Designing a minibinder for a bacterial Roadblock/LC7 protein

Our target is a bacterial Roadblock/LC7 domain-containing protein.

Target sequence: MTGTDLFSQYLPQIKGVDGFLVLRNDGHILAQNIEQAEKLASLSALSGINAQSIQKTMGFMPFRHLVFAREHNRSLIVFTLDKFYVGILAKTGFNLSDIIDNVYKFLFKIKIKKISDHSPKEEE

Starting binder: SLKKLAEATKKLVKKELKKEIKKGLKVKSSDDINDEQNKIKFKIIKNAIKKVYKENGIDTDELDKYSSQKIYFDKKN

Every structure and outcome here is computed, and none is measured.

Our first candidate puts Leu17Phe, Phe42Tyr and Lys65Arg into the starting binder, our incumbent. It is predicted to perform far worse against the target. In the binder's second helix, Phe42 rested on the target's Leu66, Val67 and Phe68, but tyrosine finds no stable contact, perhaps because its hydroxyl suits that greasy patch poorly. Phe17 loses the target's Thr57, and Arg65 still puts a positive charge beside the target's Arg70.

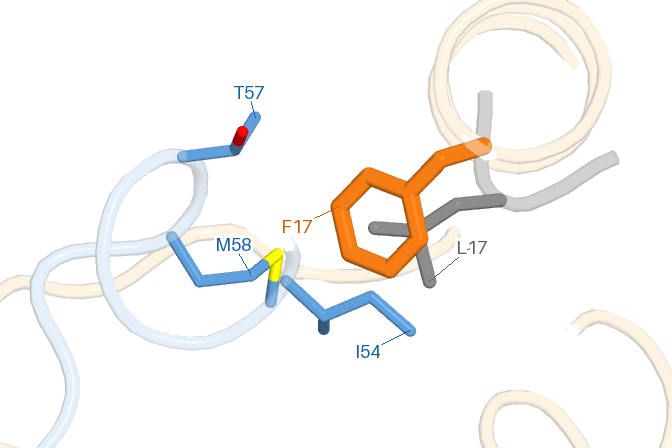
Leu17Phe beside the target's Ile54, Thr57 and Met58, with the old side chain gray, the new one orange and target residues blue. Each close-up shows one of several predicted models, with close polar atoms joined by dashes; the description keeps to bonds found in a majority of the models.

Next we try Phe42His, Ile45Ala and Phe73Leu. The predicted fit is far poorer than the incumbent's. The binder shifts, and His42 meets the target's Phe60 instead of the old patch. Ile45 spanned the target's Ser47, Asn50, Ala51 and Ile54, whereas alanine reaches only Ile54. On the binder's strand, Leu73 loses the target's Gln55. Shrinking several nonpolar side chains probably leaves the interface underfilled.

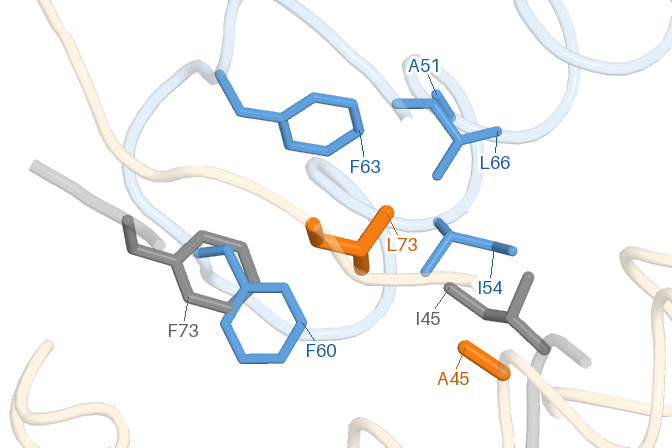
Phe73Leu and Ile45Ala near the target's Ile54, Phe60 and Phe63, with the old binder overlaid on the new pose.

Following Lys10Arg, Val13Ile, Lys70Arg and Ile71Val, predicted binding is greatly reduced. In the binder's first helix, Arg10 keeps the target's Ser53 but loses Ile49 and a backbone hydrogen bond to Asn50. Two binder leucines also slip off the target's helix. The other three mutated positions keep their partners, so the contacts only partly explain so large a drop.

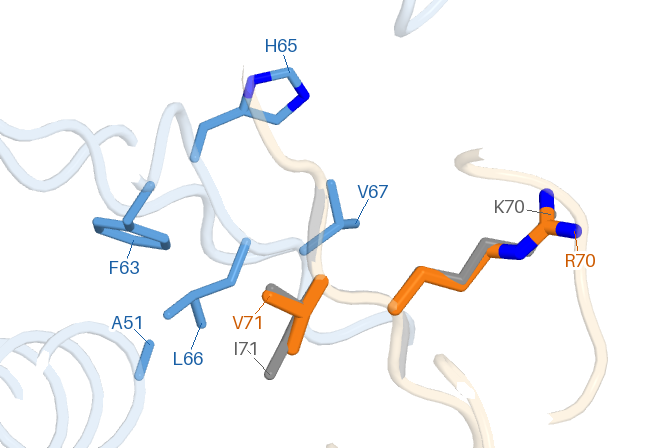
Ile71Val and Lys70Arg near the target's Phe63, Leu66 and Val67.

Together, Ile49Phe, Gln69Tyr, Ile71Trp and Asp74Trp are predicted to weaken binding sharply. The binder's Phe49 gives up the target's Leu43 and Leu46, and Trp71 trades the target's Phe63 for Ala51. Trp74 reaches the target's Tyr104 but cannot make aspartate's salt bridge with Arg64. Although Tyr69 finds the target's Phe68, the added rings seem to displace useful contacts.

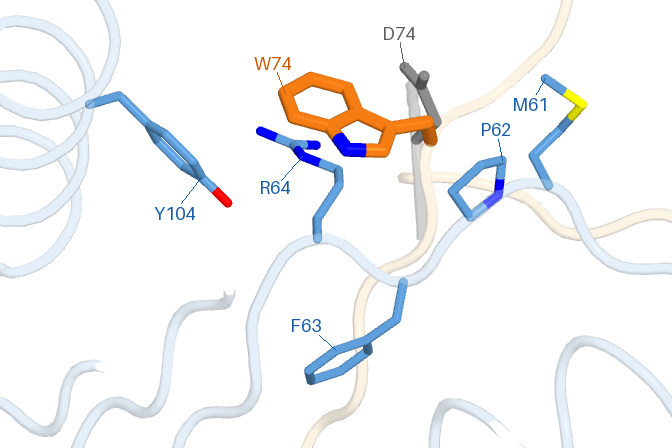
Asp74Trp beside the target's Pro62, Arg64 and Tyr104.

Applying Tyr53Val, Tyr66Phe, Ser67Ile and Asn77Gln yields a much looser binder in the prediction. This candidate cannot be placed reliably, so we have no new contacts to read. We can say that the binder's Tyr53 had hydrogen-bonded to the target's Ser42, and that its Tyr66 had nestled among the target's Leu43, Phe68 and Arg70.

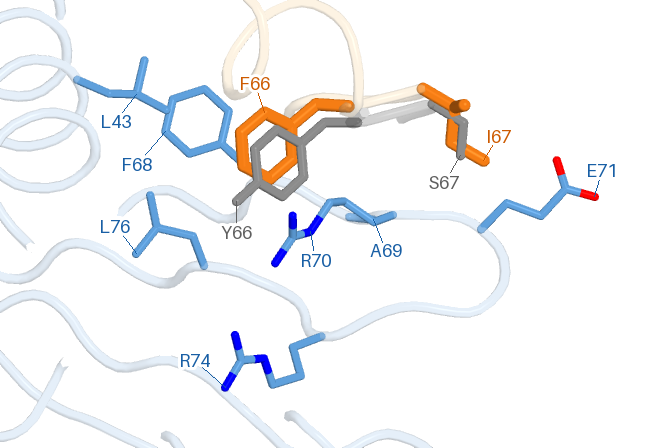
Tyr66Phe and Ser67Ile with the target's Leu43, Phe68, Ala69 and Arg70.

The Ile45Met, Tyr53His and Asn77Met form is expected to perform worse than the incumbent. The binder's Met45 loses the target's Ala51 and Ile54. His53 preserves the hydrogen bond to the target's Ser42 but no longer leans on Leu46, while Met77, at the binder's tip, holds nothing consistently. Thinner nonpolar packing is a plausible cause.

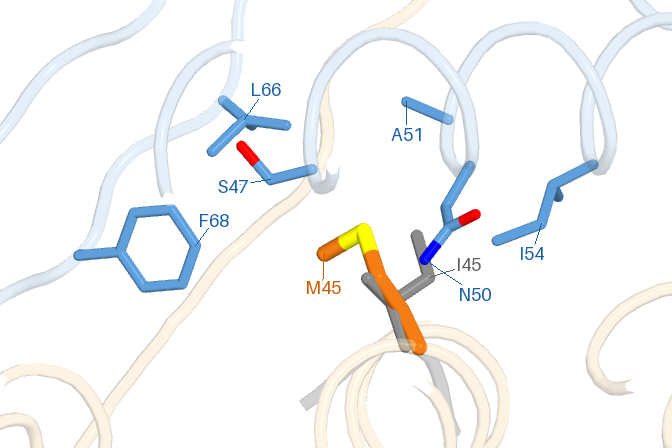
Ile45Met near the target's Ser47, Asn50, Ala51 and Ile54.

Now take Phe42Met, Ser68Ala, Gln69Lys and Lys70Arg. The computed fit is better than the incumbent's. Flexible, nonpolar Met42 stays on the target's Leu66 and Phe68. Where glutamine only grazed the target's Val67, Lys69 makes a backbone hydrogen bond to it and lies against Val67 and Ala69. The binder's Ala68 and Arg70 change little. Closer strand pairing may help, though we cannot separate the mutations, and all four go forward in the new incumbent.

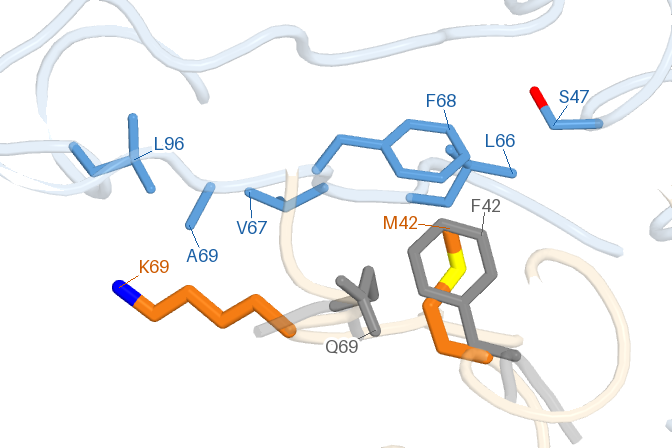
Phe42Met and Gln69Lys beside the target's Leu66, Val67, Phe68 and Ala69.

Following Ile21Lys, Lys41Phe and Asp64Glu, predicted binding is greatly enhanced. In the binder's second helix, Lys41 touched only the target's Phe60, while phenylalanine covers Ile54, Met58 and Phe60, a nonpolar cluster that should welcome a ring. Lys21 settles against the target's Met58, and Glu64, like the aspartate before it, has no lasting partner. Phe41 is the likeliest contributor, but it is not tested alone. The trio joins the incumbent.

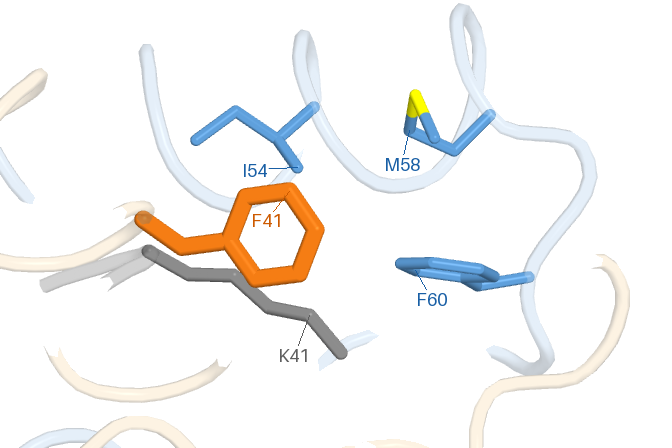
Lys41Phe against the target's Ile54, Met58 and Phe60.

Leu2Ile, Ile33Val, Glu62Ser and Ser67Asp leave predicted binding essentially unchanged. The binder's Ile2 exchanges the target's Asp26 and Leu46 for Gly27, and Val33 still meets the target's Phe60. Ser62 forfeits a salt bridge to the target's Arg70, suggesting that this bridge is dispensable. Asp67 retains the backbone bond to the target's Ala69. We keep the incumbent, as with any tie.

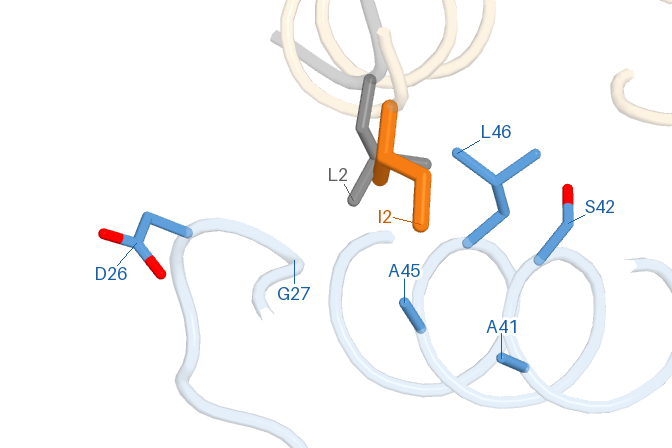
Leu2Ile near the target's Asp26, Gly27, Ser42 and Leu46.

Introducing Ser30Arg, Leu63Gln and Ile71Leu gives a binder predicted to be looser. In a binder loop, Arg30 still bonds to the backbone of the target's Met61 but loses serine's contact with Phe60. Gln63 sets a polar group against the target's Leu43, probably a poorer match than leucine. Leu71 keeps the same partners, so the contacts reveal no cost there.

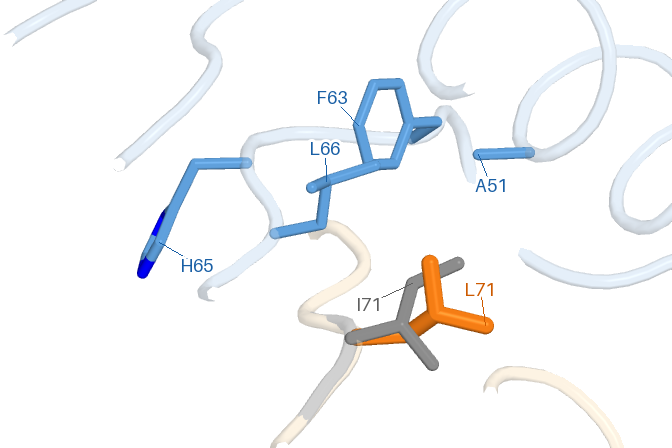
Ile71Leu among the target's Ala51, Phe63 and Leu66.

With Phe41Lys, Ala68Ser, Lys69Gln and Arg70Lys, the binder is modelled as performing far worse than the incumbent. All four restore starting residues. Lys41 touches the target's Ile54 but leaves Met58 and Phe60, and Gln69 loses the backbone bond to the target's Val67, although Ser68 gains one to Ala69. Evidently the retained Lys21, Met42 and Glu64 cannot sustain the predicted gains by themselves.

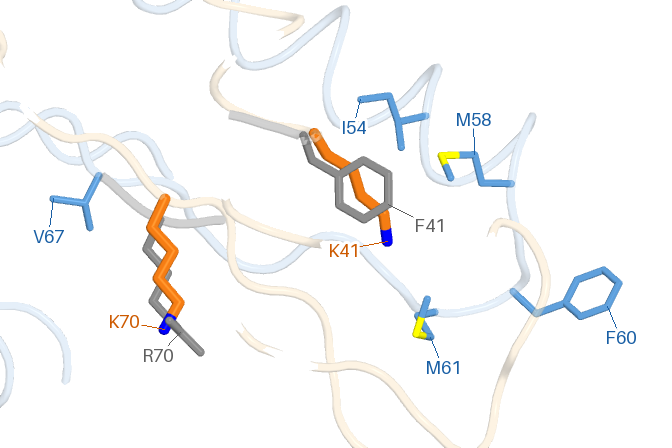
Phe41Lys and Arg70Lys with the target's Ile54, Met58, Phe60 and Val67.

For Lys65Asn, Ser67Met and Tyr72His, the predicted fit roughly equals the incumbent's. Asn65 removes a positive charge near the target's Arg70, with no evident net benefit. Met67 keeps its backbone bond to the target's Ala69, and His72 keeps those to the target's Arg64 and His65. Strand pairing uses main-chain atoms, which may explain the tolerance.

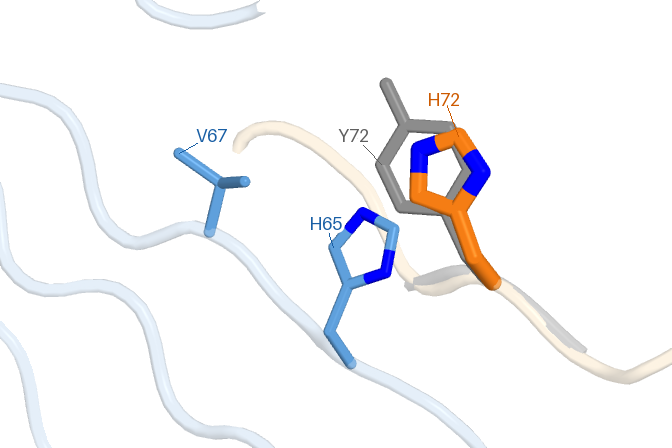
Tyr72His beside the target's His65 and Val67.

After Phe41His, Ile45Val and Ile71Phe, expected binding is reduced. The binder's smaller, more polar His41 loses the target's Met58 and Phe60, and Val45 falls short of the target's Ala51 and Ile54. Phe71 picks up Ile54, apparently without compensating. The binder's Leu17 also lets go of the target's Thr57 and Met58.

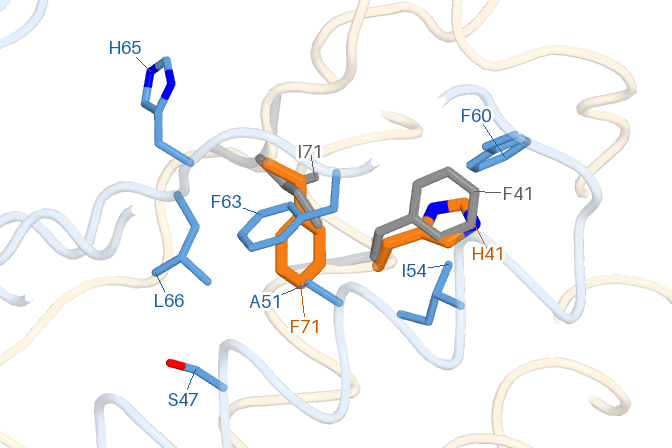
Ile71Phe and Phe41His near the target's Ala51, Ile54, Phe60 and Phe63.

Lys10Thr, Lys65Asp and Ser67Ile are predicted to leave binding about where it was. The binder's Thr10 swaps packing on the target's Ile49 and Ser53 for another hydrogen bond to Asn50. Asp65 turns a like-charge pairing with the target's Arg70 into a salt bridge, and Ile67 maintains the strand pairing. An attractive new charge pair, then, need not improve the prediction.

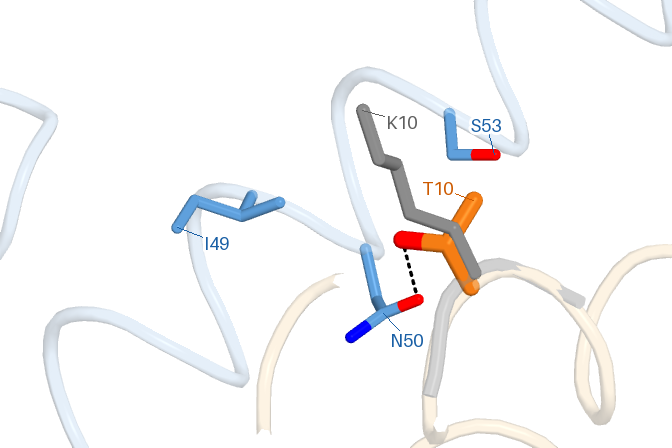
Lys10Thr beside the target's Ile49, Asn50 and Ser53.

Applied together, Ser29Gly, Ser67Asp and Tyr72His yield a predicted binder equivalent to the incumbent. The binder's loop position 29 only brushes the target's Phe60, before and after. Asp67 and His72 again preserve their backbone bonds, so these side chains appear to matter little.

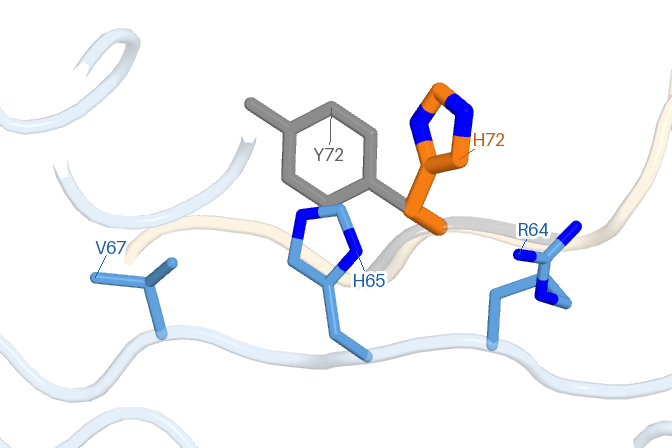
Tyr72His with the target's Arg64, His65 and Val67.

The Glu62Arg, Ile71Ala, Phe73Tyr and Asp74Ile form is predicted to perform worse than the incumbent. The binder's Ile71 sat among the target's Ala51, Phe63 and Leu66, and alanine probably leaves a gap. Tyr73 loses the target's Gln55 and Pro62. Arg62 and Ile74 surrender salt bridges to the target's Arg70 and Arg64, respectively, though we have seen the former lost without a net penalty.

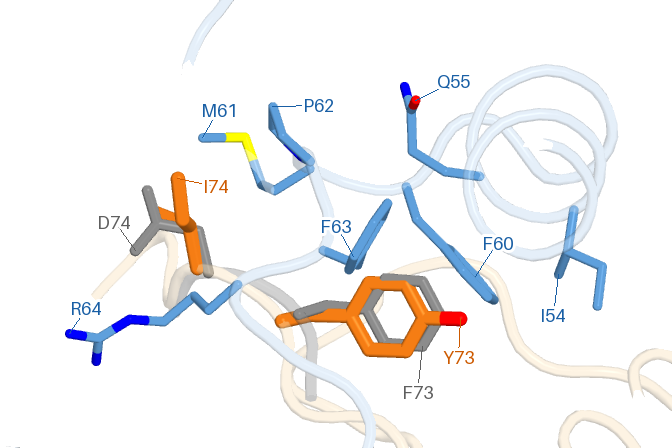
Phe73Tyr and Asp74Ile near the target's Phe60, Pro62, Phe63 and Arg64.

Consider Lys14His, Phe41Ile, Ile45Met and Tyr53Ile. The modelled fit is poorer than the incumbent's. Though nonpolar, the binder's Ile41 reaches only the target's Ile54, so shape seems to count alongside greasiness. Ile53 cannot hydrogen-bond to the target's Ser42. His14 gains a hold on the target's Thr57, and Met45 this time keeps its partners and adds Leu66, but that appears insufficient.

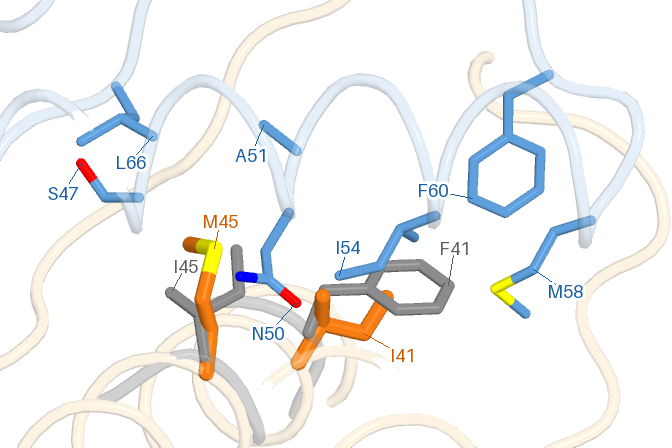
Ile45Met and Phe41Ile with the target's Ile54, Met58, Phe60 and Leu66.

Following Ala6Glu, Lys10Glu and Ser67Thr, computed binding is essentially unaltered. The binder's Glu6 extends from the target's Ile49 to Asp26 and Leu46, while Glu10 loses the target's Ser53 and the backbone bond to Asn50. Thr67 pairs as serine did. Either gains and losses cancel, or this stretch of the first helix is forgiving.

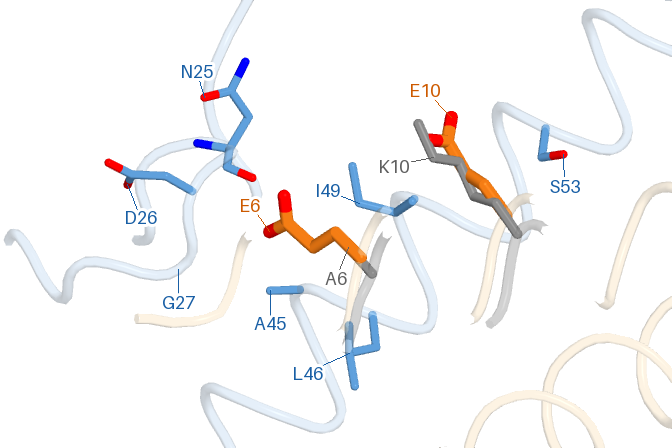
Ala6Glu and Lys10Glu near the target's Asp26, Leu46, Ile49 and Ser53.

Ser30Leu, Met42Tyr, Ser67Ile and Ile71Leu are predicted to weaken binding greatly. Once again the binder's Tyr42 finds no stable partner, abandoning the target's Leu66 and Phe68. Leu30 loses the hydrogen bond to the target's Met61, and Leu71 loses the target's Phe63. Ile67 keeps its backbone bond and was tolerated earlier, so suspicion falls on the others.

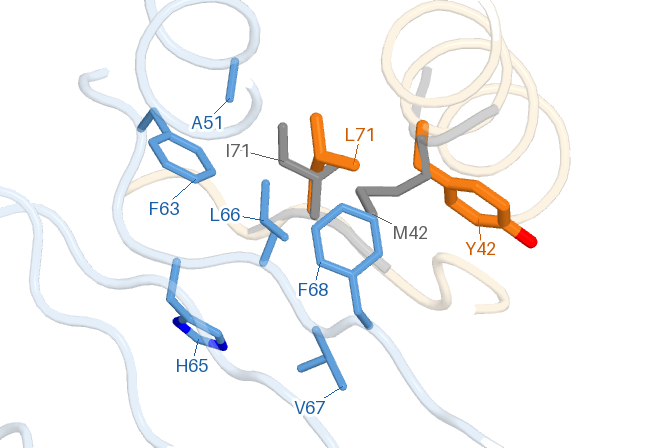
Ile71Leu and Met42Tyr near the target's Phe63, Leu66 and Phe68.

Our best design is therefore the incumbent carrying Ile21Lys, Lys41Phe, Phe42Met, Asp64Glu, Ser68Ala, Gln69Lys and Lys70Arg. Its modelled interface is confident, and it is predicted to bind far better than the starting binder.

Final binder: SLKKLAEATKKLVKKELKKEKKKGLKVKSSDDINDEQNKIFMKIIKNAIKKVYKENGIDTDELEKYSAKRIYFDKKN

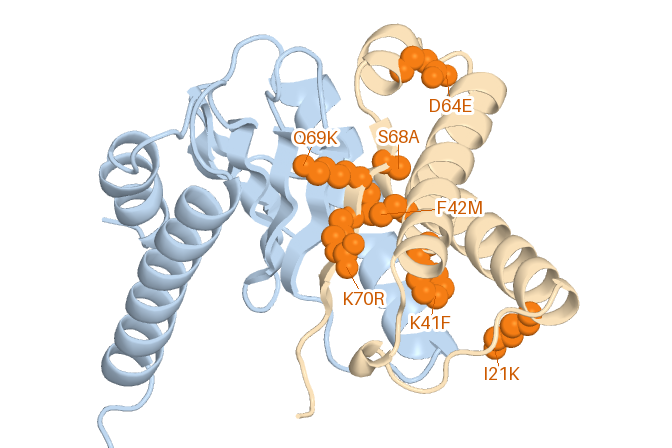
The whole final complex, with the target pale blue, the binder pale orange and side chains that differ from the start as orange spheres.

So what does this target want? Our mutations all came in groups, so individual preferences are inferences. The predictions favor a well-filled nonpolar core, with the binder's Phe41 over the target's Ile54, Met58 and Phe60, and its Met42 on the target's Leu66 and Phe68. They favor isoleucines at binder positions 45 and 71, on either side of the target's Ala51, and Phe73 against the target's Phe60 and Phe63.

Around that core, they favor a binder strand, including Lys69, paired along the backbone of the target's Pro62 to Ala69. They also favor keeping the binder's Ser30, Tyr53 and Asp74 for polar contacts with the target's Met61, Ser42 and Arg64. Binder positions 65, 67 and 72 look permissive, and charge pairing with the target's Arg70 seems to add little. What the predictions suggest avoiding is tyrosine or histidine at binder position 42, lysine, histidine or isoleucine at 41, and smaller side chains at 45 and 71.